Student: The target is a CdiI immunity protein domain-containing protein from Bacteroidales: MNSDLLFYLFNDFIGGADDDNLSMKYLNLDLNDSCSLRKFICDEIKPFFEAHFSLAQKEELYAFLLKLESGEIKLDVNEFENQLFPFNTPNNLHGFYKIIRNVLYE

The starting antibody Fv, numbered sequentially along each chain, is: VH: EVQLVESGGGLVQPGGSLRLSCAASGYTFKYREVHWVRQAPGKGLEWVGYNVALTDYSNYNEKFKGRFTISSDKSKNTAYLQMNSLRAEDTAVYYCSRGSVHGALDYWGQGTLVTVSS VL: DIQMTQSPSSLSASVGDRVTITCRASQAINDELAWYQQKPGKAPKLLIYSASSLHTGVPSRFSGSGSGTDFTLTISSLQPEDFATYYCQEYYSLSPTFGQGTKVEIK

In silico complex, binder last:
């Protein structure tokens, strides 16, 4: 399991080059606001996840999210910031990963 | 539609063991947390832990670690709470509940009573 | 572990009263707080999640507010079926914690 699947979820937002309307819509998204985060994941990330991930990839990502959530694995802060630019870094990373897991695998 | 039904409660002597079951239906069991929460007579709610069936991963209130084990069987849509070395203070109603997509506990069983007395 | 302190421990109120219950966390928990209602002999029932979002089917007289450490549940006009014990719970941490409960009794 590696971070590539996690960052693939956010591929359309990383670098900001592909969809100016989508980037502008979420310019002020605060990943510490759990309602806004859940809505963002549900509206923008989950459809991509459902369309582009195989069953095996979905279960692999699930297991990886659990390890991040529990703290068994930690992403480097620089890696997180480099890959999830332009979003802010959540102050509660295990809660952030838990919200992603809960929304995607509803 | 979503249902959680606890079973396995009863009277047990101090030092004894008991296994509780939580039968779930109406949703995709393997992806959702099943939490255990207990309530001693006349007292508040106390979180025991949760299990996620896909990986059989469990997380515990540190107070119970070592004596209690939470597990599941995804082929039966059932979560389990194994309680060992039971003490009088473990007397409580034990609830199972589902973790919501929001993080809260959105569906609860009706509870099963465990009484630990000599 | 995060400590959740509810105030008051109990209160007496009449039908139609505005009731306010507070919950304080020992550290900031963003908006990751839920409120539950429990009637005697029954399982708890989710009222509010994410501090202020009403769970499906909960009457609009219930509202929640707050973020960080200080949270409030308000019942704008108390009804006979609202006499119960109310619990807050944080789910910010890996080990979620309940408040000790607030019993709302008929005056």
């Amino acid at each position: 399991m590696n971070s590539d699947l996690l960052f693939y979820l956010f591929n359309d937002f990383i670098g900001g080059a592909d969809d100016d309307n989508l980037s502008m819509k979420y310019l002020n998204l605060d990943l510490n606001d759990s309602c806004s985060l859940r809505k963002f994941i549900c509206d923008e990330i989950k459809p991509f996840f459902e369309a582009h991930f195989s069953l095996a990839q979905k279960e692999e990502l699930y297991a990886f999210l659990l390890k991040l959530e529990s703290g068994e694995i930690k992403l480097d802060v620089n890696e997180f910031e480099n890959q999830l630019f332009p979003f802010n870094t959540p102050n509660n990373l295990h809660g952030f990963y838990k919200i992603i897991r809960n929304v995607l695998y509803e | 539609e979503v249902q959680l039904v606890e079973s396995g409660g009863g009277l047990v002597q101090p030092g004894g063991s008991l296994r509780l079951s939580c039968a779930a239906s109406g949703y995709t069991f393997k992806y959702r947390e099943v939490h255990w929460v207990r309530q001693a007579p006349g007292k508040g709610l106390e979180w025991v832990g949760y299990n996620v069936a896909l990986t059989d991963y469990s997380n515990y209130n540190e107070k119970f670690k070592g004596r209690f084990t939470i597990s599941s069987d995804k082929s039966k849509n059932t979560a389990y709470l194994q309680m060992n070395s039971l003490r009088a203070e473990d007397t409580a109603v034990y609830y199972c509940s589902r973790g919501s997509v929001h993080g809260a506990l959105d569906y609860w069983g009706q509870g099963t009573l465990v009484t630990v007395s000599s | 572990d995060i400590q959740m302190t509810q105030s008051p421990s109990s209160l007496s109120a009449s039908v139609g009263d505005r009731v306010t219950i507070t919950c304080r966390a020992s550290q900031a928990i963003n908006d990751e707080l839920a409120w539950y209602q429990q009637k005697p002999g029954k399982a708890p029932k989710l009222l509010i999640y994410s501090a202020s979002s009403l769970h499906t089917g909960v009457p609009s007289r219930f509202s929640g507010s707050g973020s960080g450490t200080d949270f409030t549940l308000t019942i704008s006009s108390l009804q006979p079926e609202d006499f119960a014990t109310y619990y807050c719970q944080e789910y910010y941490s890996l080990s979620p914690t309940f408040g000790q409960g607030t019993k709302v009794e008929i005056k």

Every structure and effect discussed here comes from computational prediction, not measurement.

Would VH Y50K with VL Y49L make the binder better? VH Y50 hydrogen-bonds to target E69, while VL Y49 has no stable contact.

Tutor: Probably not; it looks worse. The variant has no reliable pose, so contacts cannot explain why, and neither substitution can be singled out.

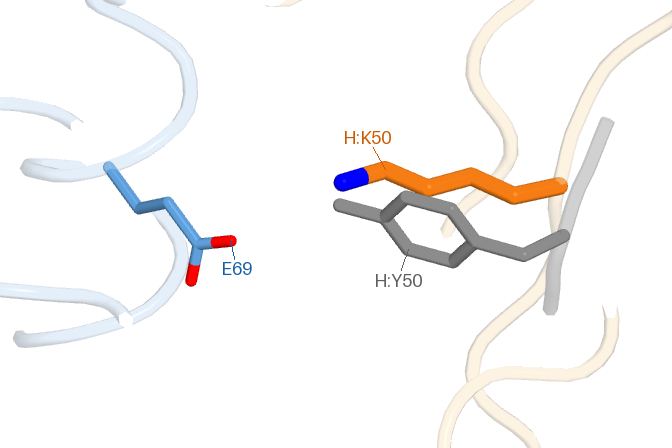
VH Y50K beside target E69, with the old side chain gray, the new one orange and target residues blue. Dashes in these pictures mark polar contacts in a single prediction; the description keeps to bonds found in a majority of the models.

Student: How does VH G99L look for binding? This CDR-H3 glycine has no consistent contact with the target.

Tutor: Very promising: predicted binding improves greatly, and this becomes the reference. The leucine only grazes target K98 and N102, too little to explain the gain. It may instead steady the loop, since leucine allows fewer backbone shapes than glycine.

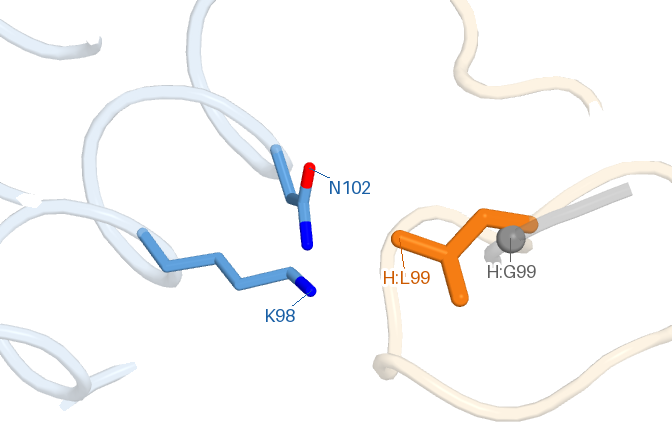
VH G99L with target K98 and N102.

Student: Does VH Y31N improve binding, or is it a liability? This CDR-H1 tyrosine hydrogen-bonds to target E59, makes a backbone hydrogen bond to Y62, and rests against Y62 and Y105.

Tutor: It's predicted to be a serious liability. No dependable pose emerges, but asparagine is plausibly too small and polar to replace a ring lying against two target tyrosines.

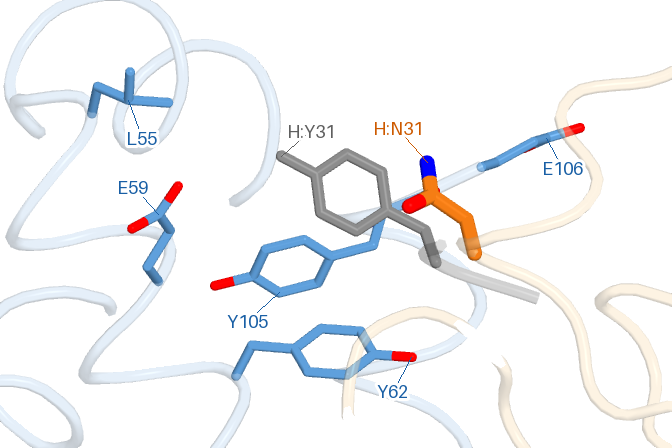
VH Y31N with target E59, Y62 and Y105.

Student: Would VH L54T hurt how this binder sticks to the target? The leucine, in CDR-H2, lies against target E59 and Y62.

Tutor: Yes, it's predicted to hurt. Threonine keeps the contact with target Y62 but loses E59, suggesting that it is too short to span both.

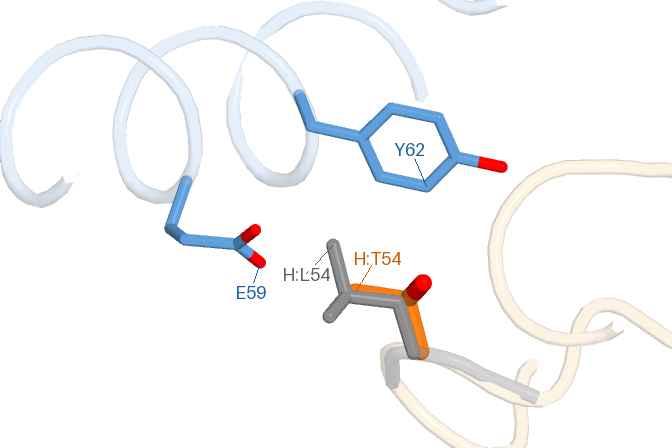
VH L54T with target E59 and Y62.

Student: Would VH V52Y, in the same loop, make the binder better? The valine touches target L66.

Tutor: Probably not; it looks far worse. The binder's placement becomes uncertain. A likely reason is that a bulky ring cannot fit where valine sits against the target helix.

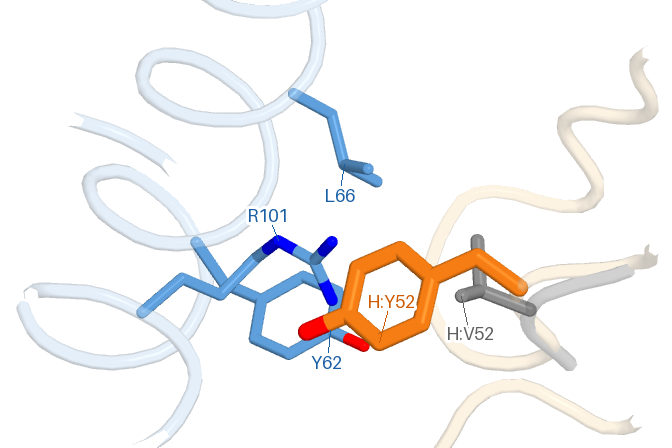
VH V52Y laid onto the reference pose, with target Y62, L66 and R101.

Student: How does VH S100G look? This CDR-H3 serine only brushes target N102.

Tutor: Promising: modelled binding improves, so it joins VH G99L in the reference. Glycine also only brushes target N102. Elsewhere, VL N30 and VL S50 gain hydrogen bonds to target N91 and R38 respectively, while VH H102 loses its backbone bond to R38. Added flexibility may let the Fv settle differently.

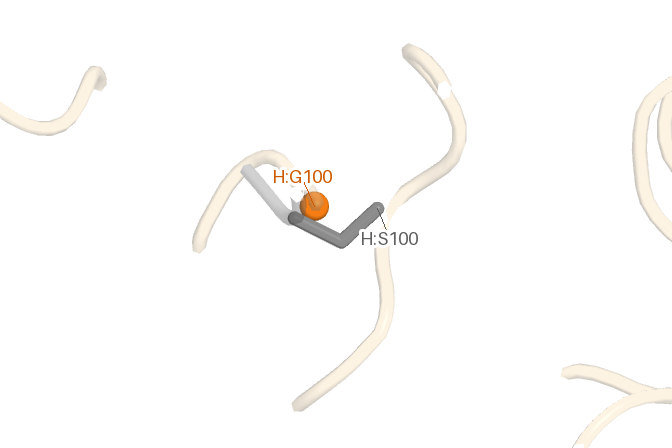
VH S100G, with no target residue close enough to draw.

Student: Do VH R32F and VH V101P together improve binding, or are they a liability? The arginine lightly touches target Y62 and Y105, and the valine sits against V103 and E106.

Tutor: They're a large predicted liability. Both new residues contact target E106, and proline loses V103. Removing the positive charge or stiffening CDR-H3 could each be responsible.

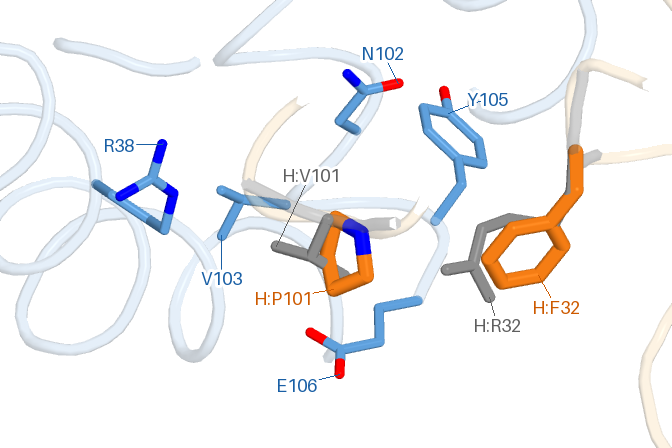
VH R32F and VH V101P with target V103, Y105 and E106.

Student: Would VH T55I with VL N30D hurt binding? The threonine lies against target A63 and L66, and the CDR-L1 asparagine hydrogen-bonds to target N91.

Tutor: Yes, they're predicted to hurt badly. Isoleucine keeps only target L66. Aspartate trades target N91 for hydrogen bonds to S34 and sits near the negative D33. Its neighbor VL D31 loses its own bonds to S34, though it gains a salt bridge to target R38. Charge repulsion or lost packing may contribute.

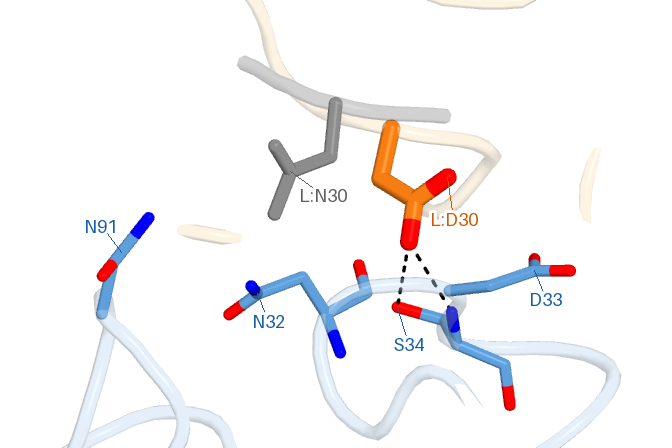
VL N30D with target D33, S34 and N91.

Student: Would VH R32Y with VL N30L make the binder better? Again, the arginine skims target Y62 and Y105, and the asparagine bonds to N91.

Tutor: Probably not; it looks much worse. Tyrosine scarcely reaches target E106, and leucine rests on target N32, with no polar group for N91. VH Y31 also loses its bond to target E59. These polar losses may outweigh the hydrogen bonds gained elsewhere.

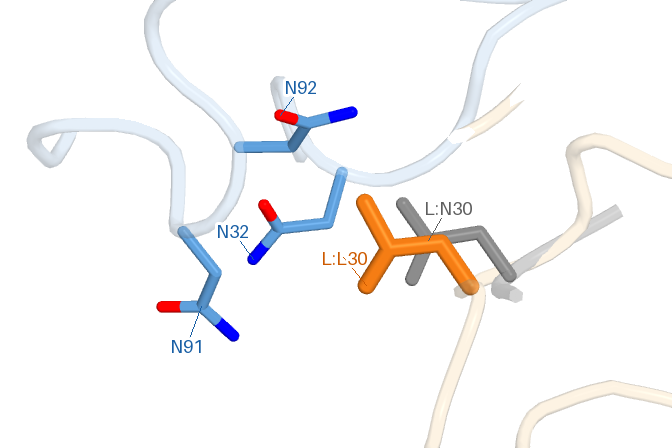
VL N30L with target N32, N91 and N92.

Student: How do VH H102I and VH G103L look for binding? In CDR-H3, the histidine leans on target R38 and the glycine hardly meets N102.

Tutor: Promising: binding is expected to improve, and both enter the reference. Isoleucine only grazes target R38, but leucine settles against K98, I99 and N102. VH R32 now engages target N102, and VH T28 bonds to the backbone of target E106. Filling space beside the helix may be what helps, though neither substitution is tested alone.

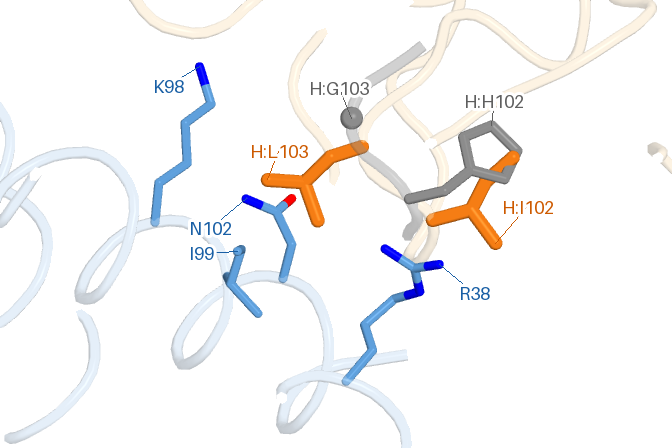
VH H102I and VH G103L with target R38, K98, I99 and N102.

Student: Is VH R32T with VL Y92T an improvement or a liability? The arginine now lies against target N102, hydrogen-bonding to it and to the backbones of N102 and Y105. The CDR-L3 tyrosine rests on target N92 and makes backbone hydrogen bonds to N92 and H94.

Tutor: It's a major liability in the prediction. Both threonines make only glancing contacts, the VH one with target Y62 and the VL one with N92 and H94. Several nearby hydrogen bonds also vanish, so the shorter side chains probably loosen both patches.

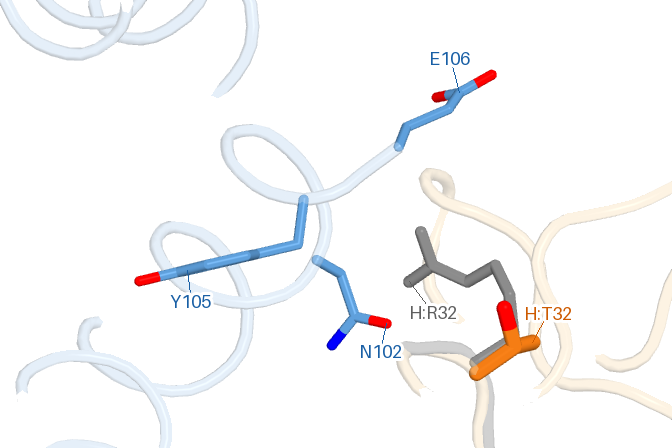
VH R32T with target N102, Y105 and E106.

Student: Would VL N30S with VL Y92L hurt how the binder sticks? The asparagine bonds to target N91, and the tyrosine holds N92 and H94.

Tutor: Yes, predicted binding weakens. Serine just brushes target N32, and leucine just brushes N92 and H94. The backbone hydrogen bonds disappear too, which suggests that the original side chains help position these loops.

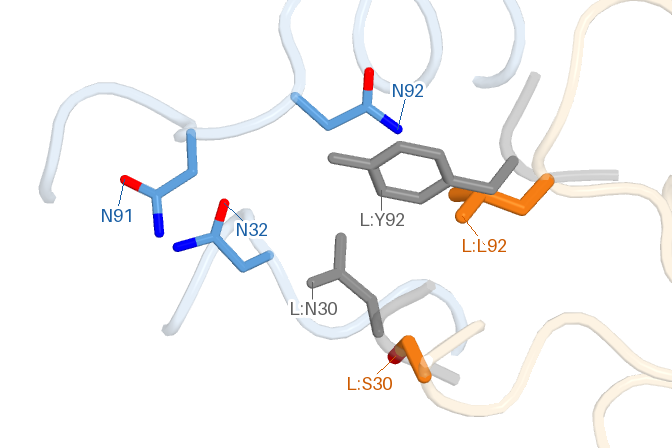
VL N30S and VL Y92L with target N32, N91 and N92.

Student: Would VH Y31I with VH I102Q make the binder better? The tyrosine engages target E59, Y62 and Y105, while VH I102 grazes target R38.

Tutor: Probably not; it looks worse. Glutamine likewise grazes target R38. VH I31 keeps target Y62 and Y105 and adds E106, but cannot hydrogen-bond to E59. Nonpolar packing may replace only part of tyrosine's role, though glutamine could share the blame.

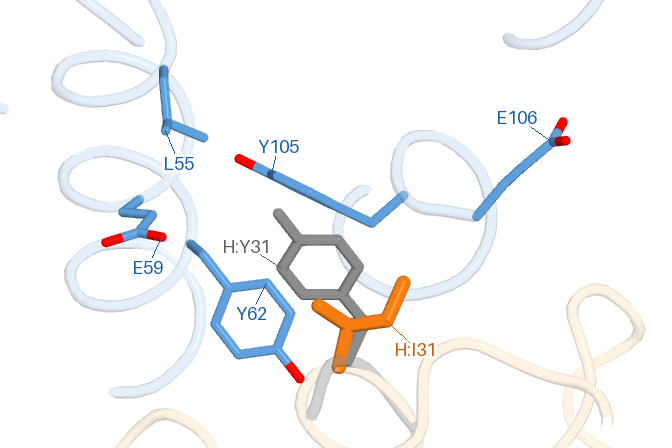
VH Y31I with target E59, Y62, Y105 and E106.

Student: How does VH Y31K look, replacing that same tyrosine against target E59, Y62 and Y105?

Tutor: Very poor; computed binding deteriorates sharply. Lysine retains only target Y105 and forms no salt bridge with E59, while VH K30 loses the one it had. A flexible, charged chain seems a poor match for this aromatic patch.

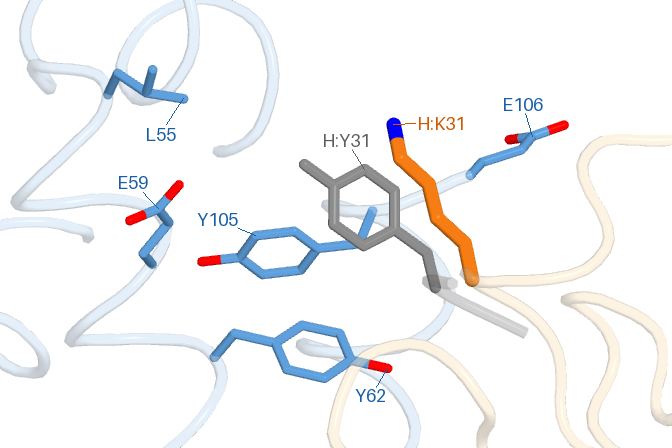
VH Y31K with target E59, Y62 and Y105.

Student: Does VH L103E improve binding, or is it a liability? The leucine contacts target K98, I99 and N102.

Tutor: Neither; it's predicted to be about neutral, and the reference keeps leucine. Glutamate still lies against target I99 and adds a salt bridge to R38, which may offset the lost packing.

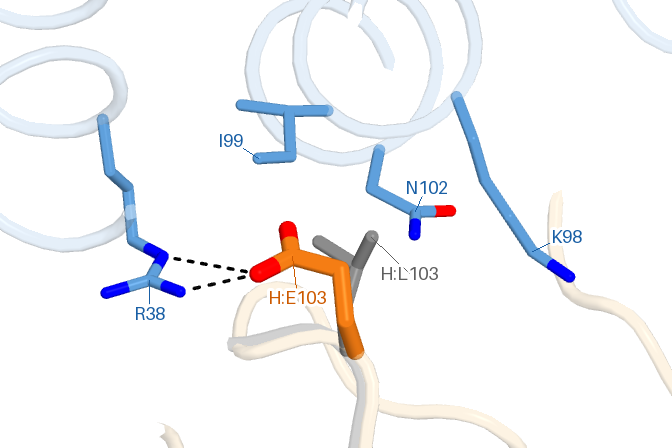
VH L103E with target R38, K98, I99 and N102.

Student: Would VH T55S with VL Y49D hurt binding? The threonine touches target A63 and L66, and the framework tyrosine now leans on target R38.

Tutor: No, likely no real effect, so the reference stands. Serine only skims target Y62, A63 and L66, while aspartate forms a salt bridge with R38. The effects may cancel, or both may be small.

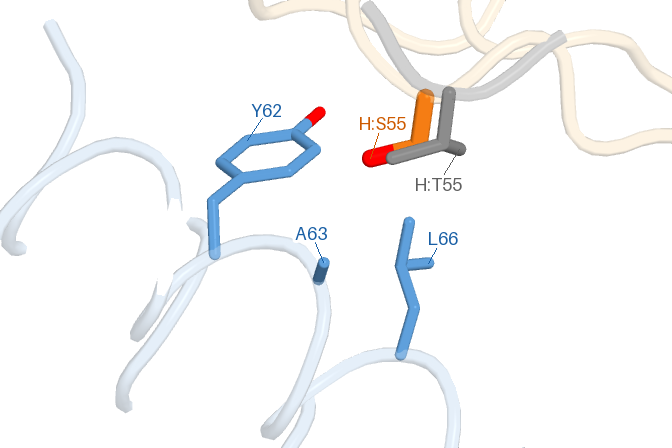
VH T55S with target Y62, A63 and L66.

Student: Which design is best overall?

Tutor: The one carrying VH G99L, S100G, H102I and G103L. It is predicted to bind far better than the start, with a confidently modelled interface: VH: EVQLVESGGGLVQPGGSLRLSCAASGYTFKYREVHWVRQAPGKGLEWVGYNVALTDYSNYNEKFKGRFTISSDKSKNTAYLQMNSLRAEDTAVYYCSRLGVILALDYWGQGTLVTVSS VL: DIQMTQSPSSLSASVGDRVTITCRASQAINDELAWYQQKPGKAPKLLIYSASSLHTGVPSRFSGSGSGTDFTLTISSLQPEDFATYYCQEYYSLSPTFGQGTKVEIK

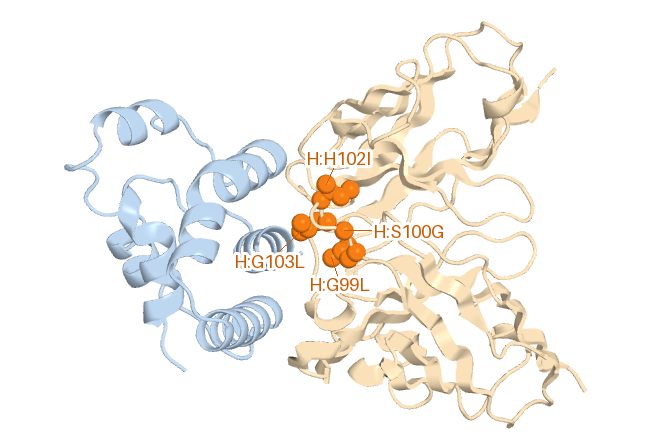
The final complex, with the target pale blue, the binder pale orange and side chains that differ from the start as orange spheres.

Student: What does this target want from a binder?

Tutor: The predictions favor a CDR-H3 with leucine at VH 99, glycine at VH 100, and isoleucine at VH 102 alongside a VH 103 side chain that reaches target I99, either leucine or glutamate. Around target E59 and Y62, they favor tyrosine at VH 31, compact valine at VH 52 and leucine at VH 54. Salt bridges from VH K30 to target E59 and from VH E33 to target K98 and R101 are also present, though untested.

On evidence from paired substitutions only, they favor keeping the long, hydrogen-bonding VH R32, the neutral amide of VL N30 and the aromatic VL Y92. They argue against asparagine or lysine at VH 31, a bulky ring at VH 52 and a shorter side chain at VH 54. New acidic partners for target R38 appear tolerated, but bring no clear predicted gain.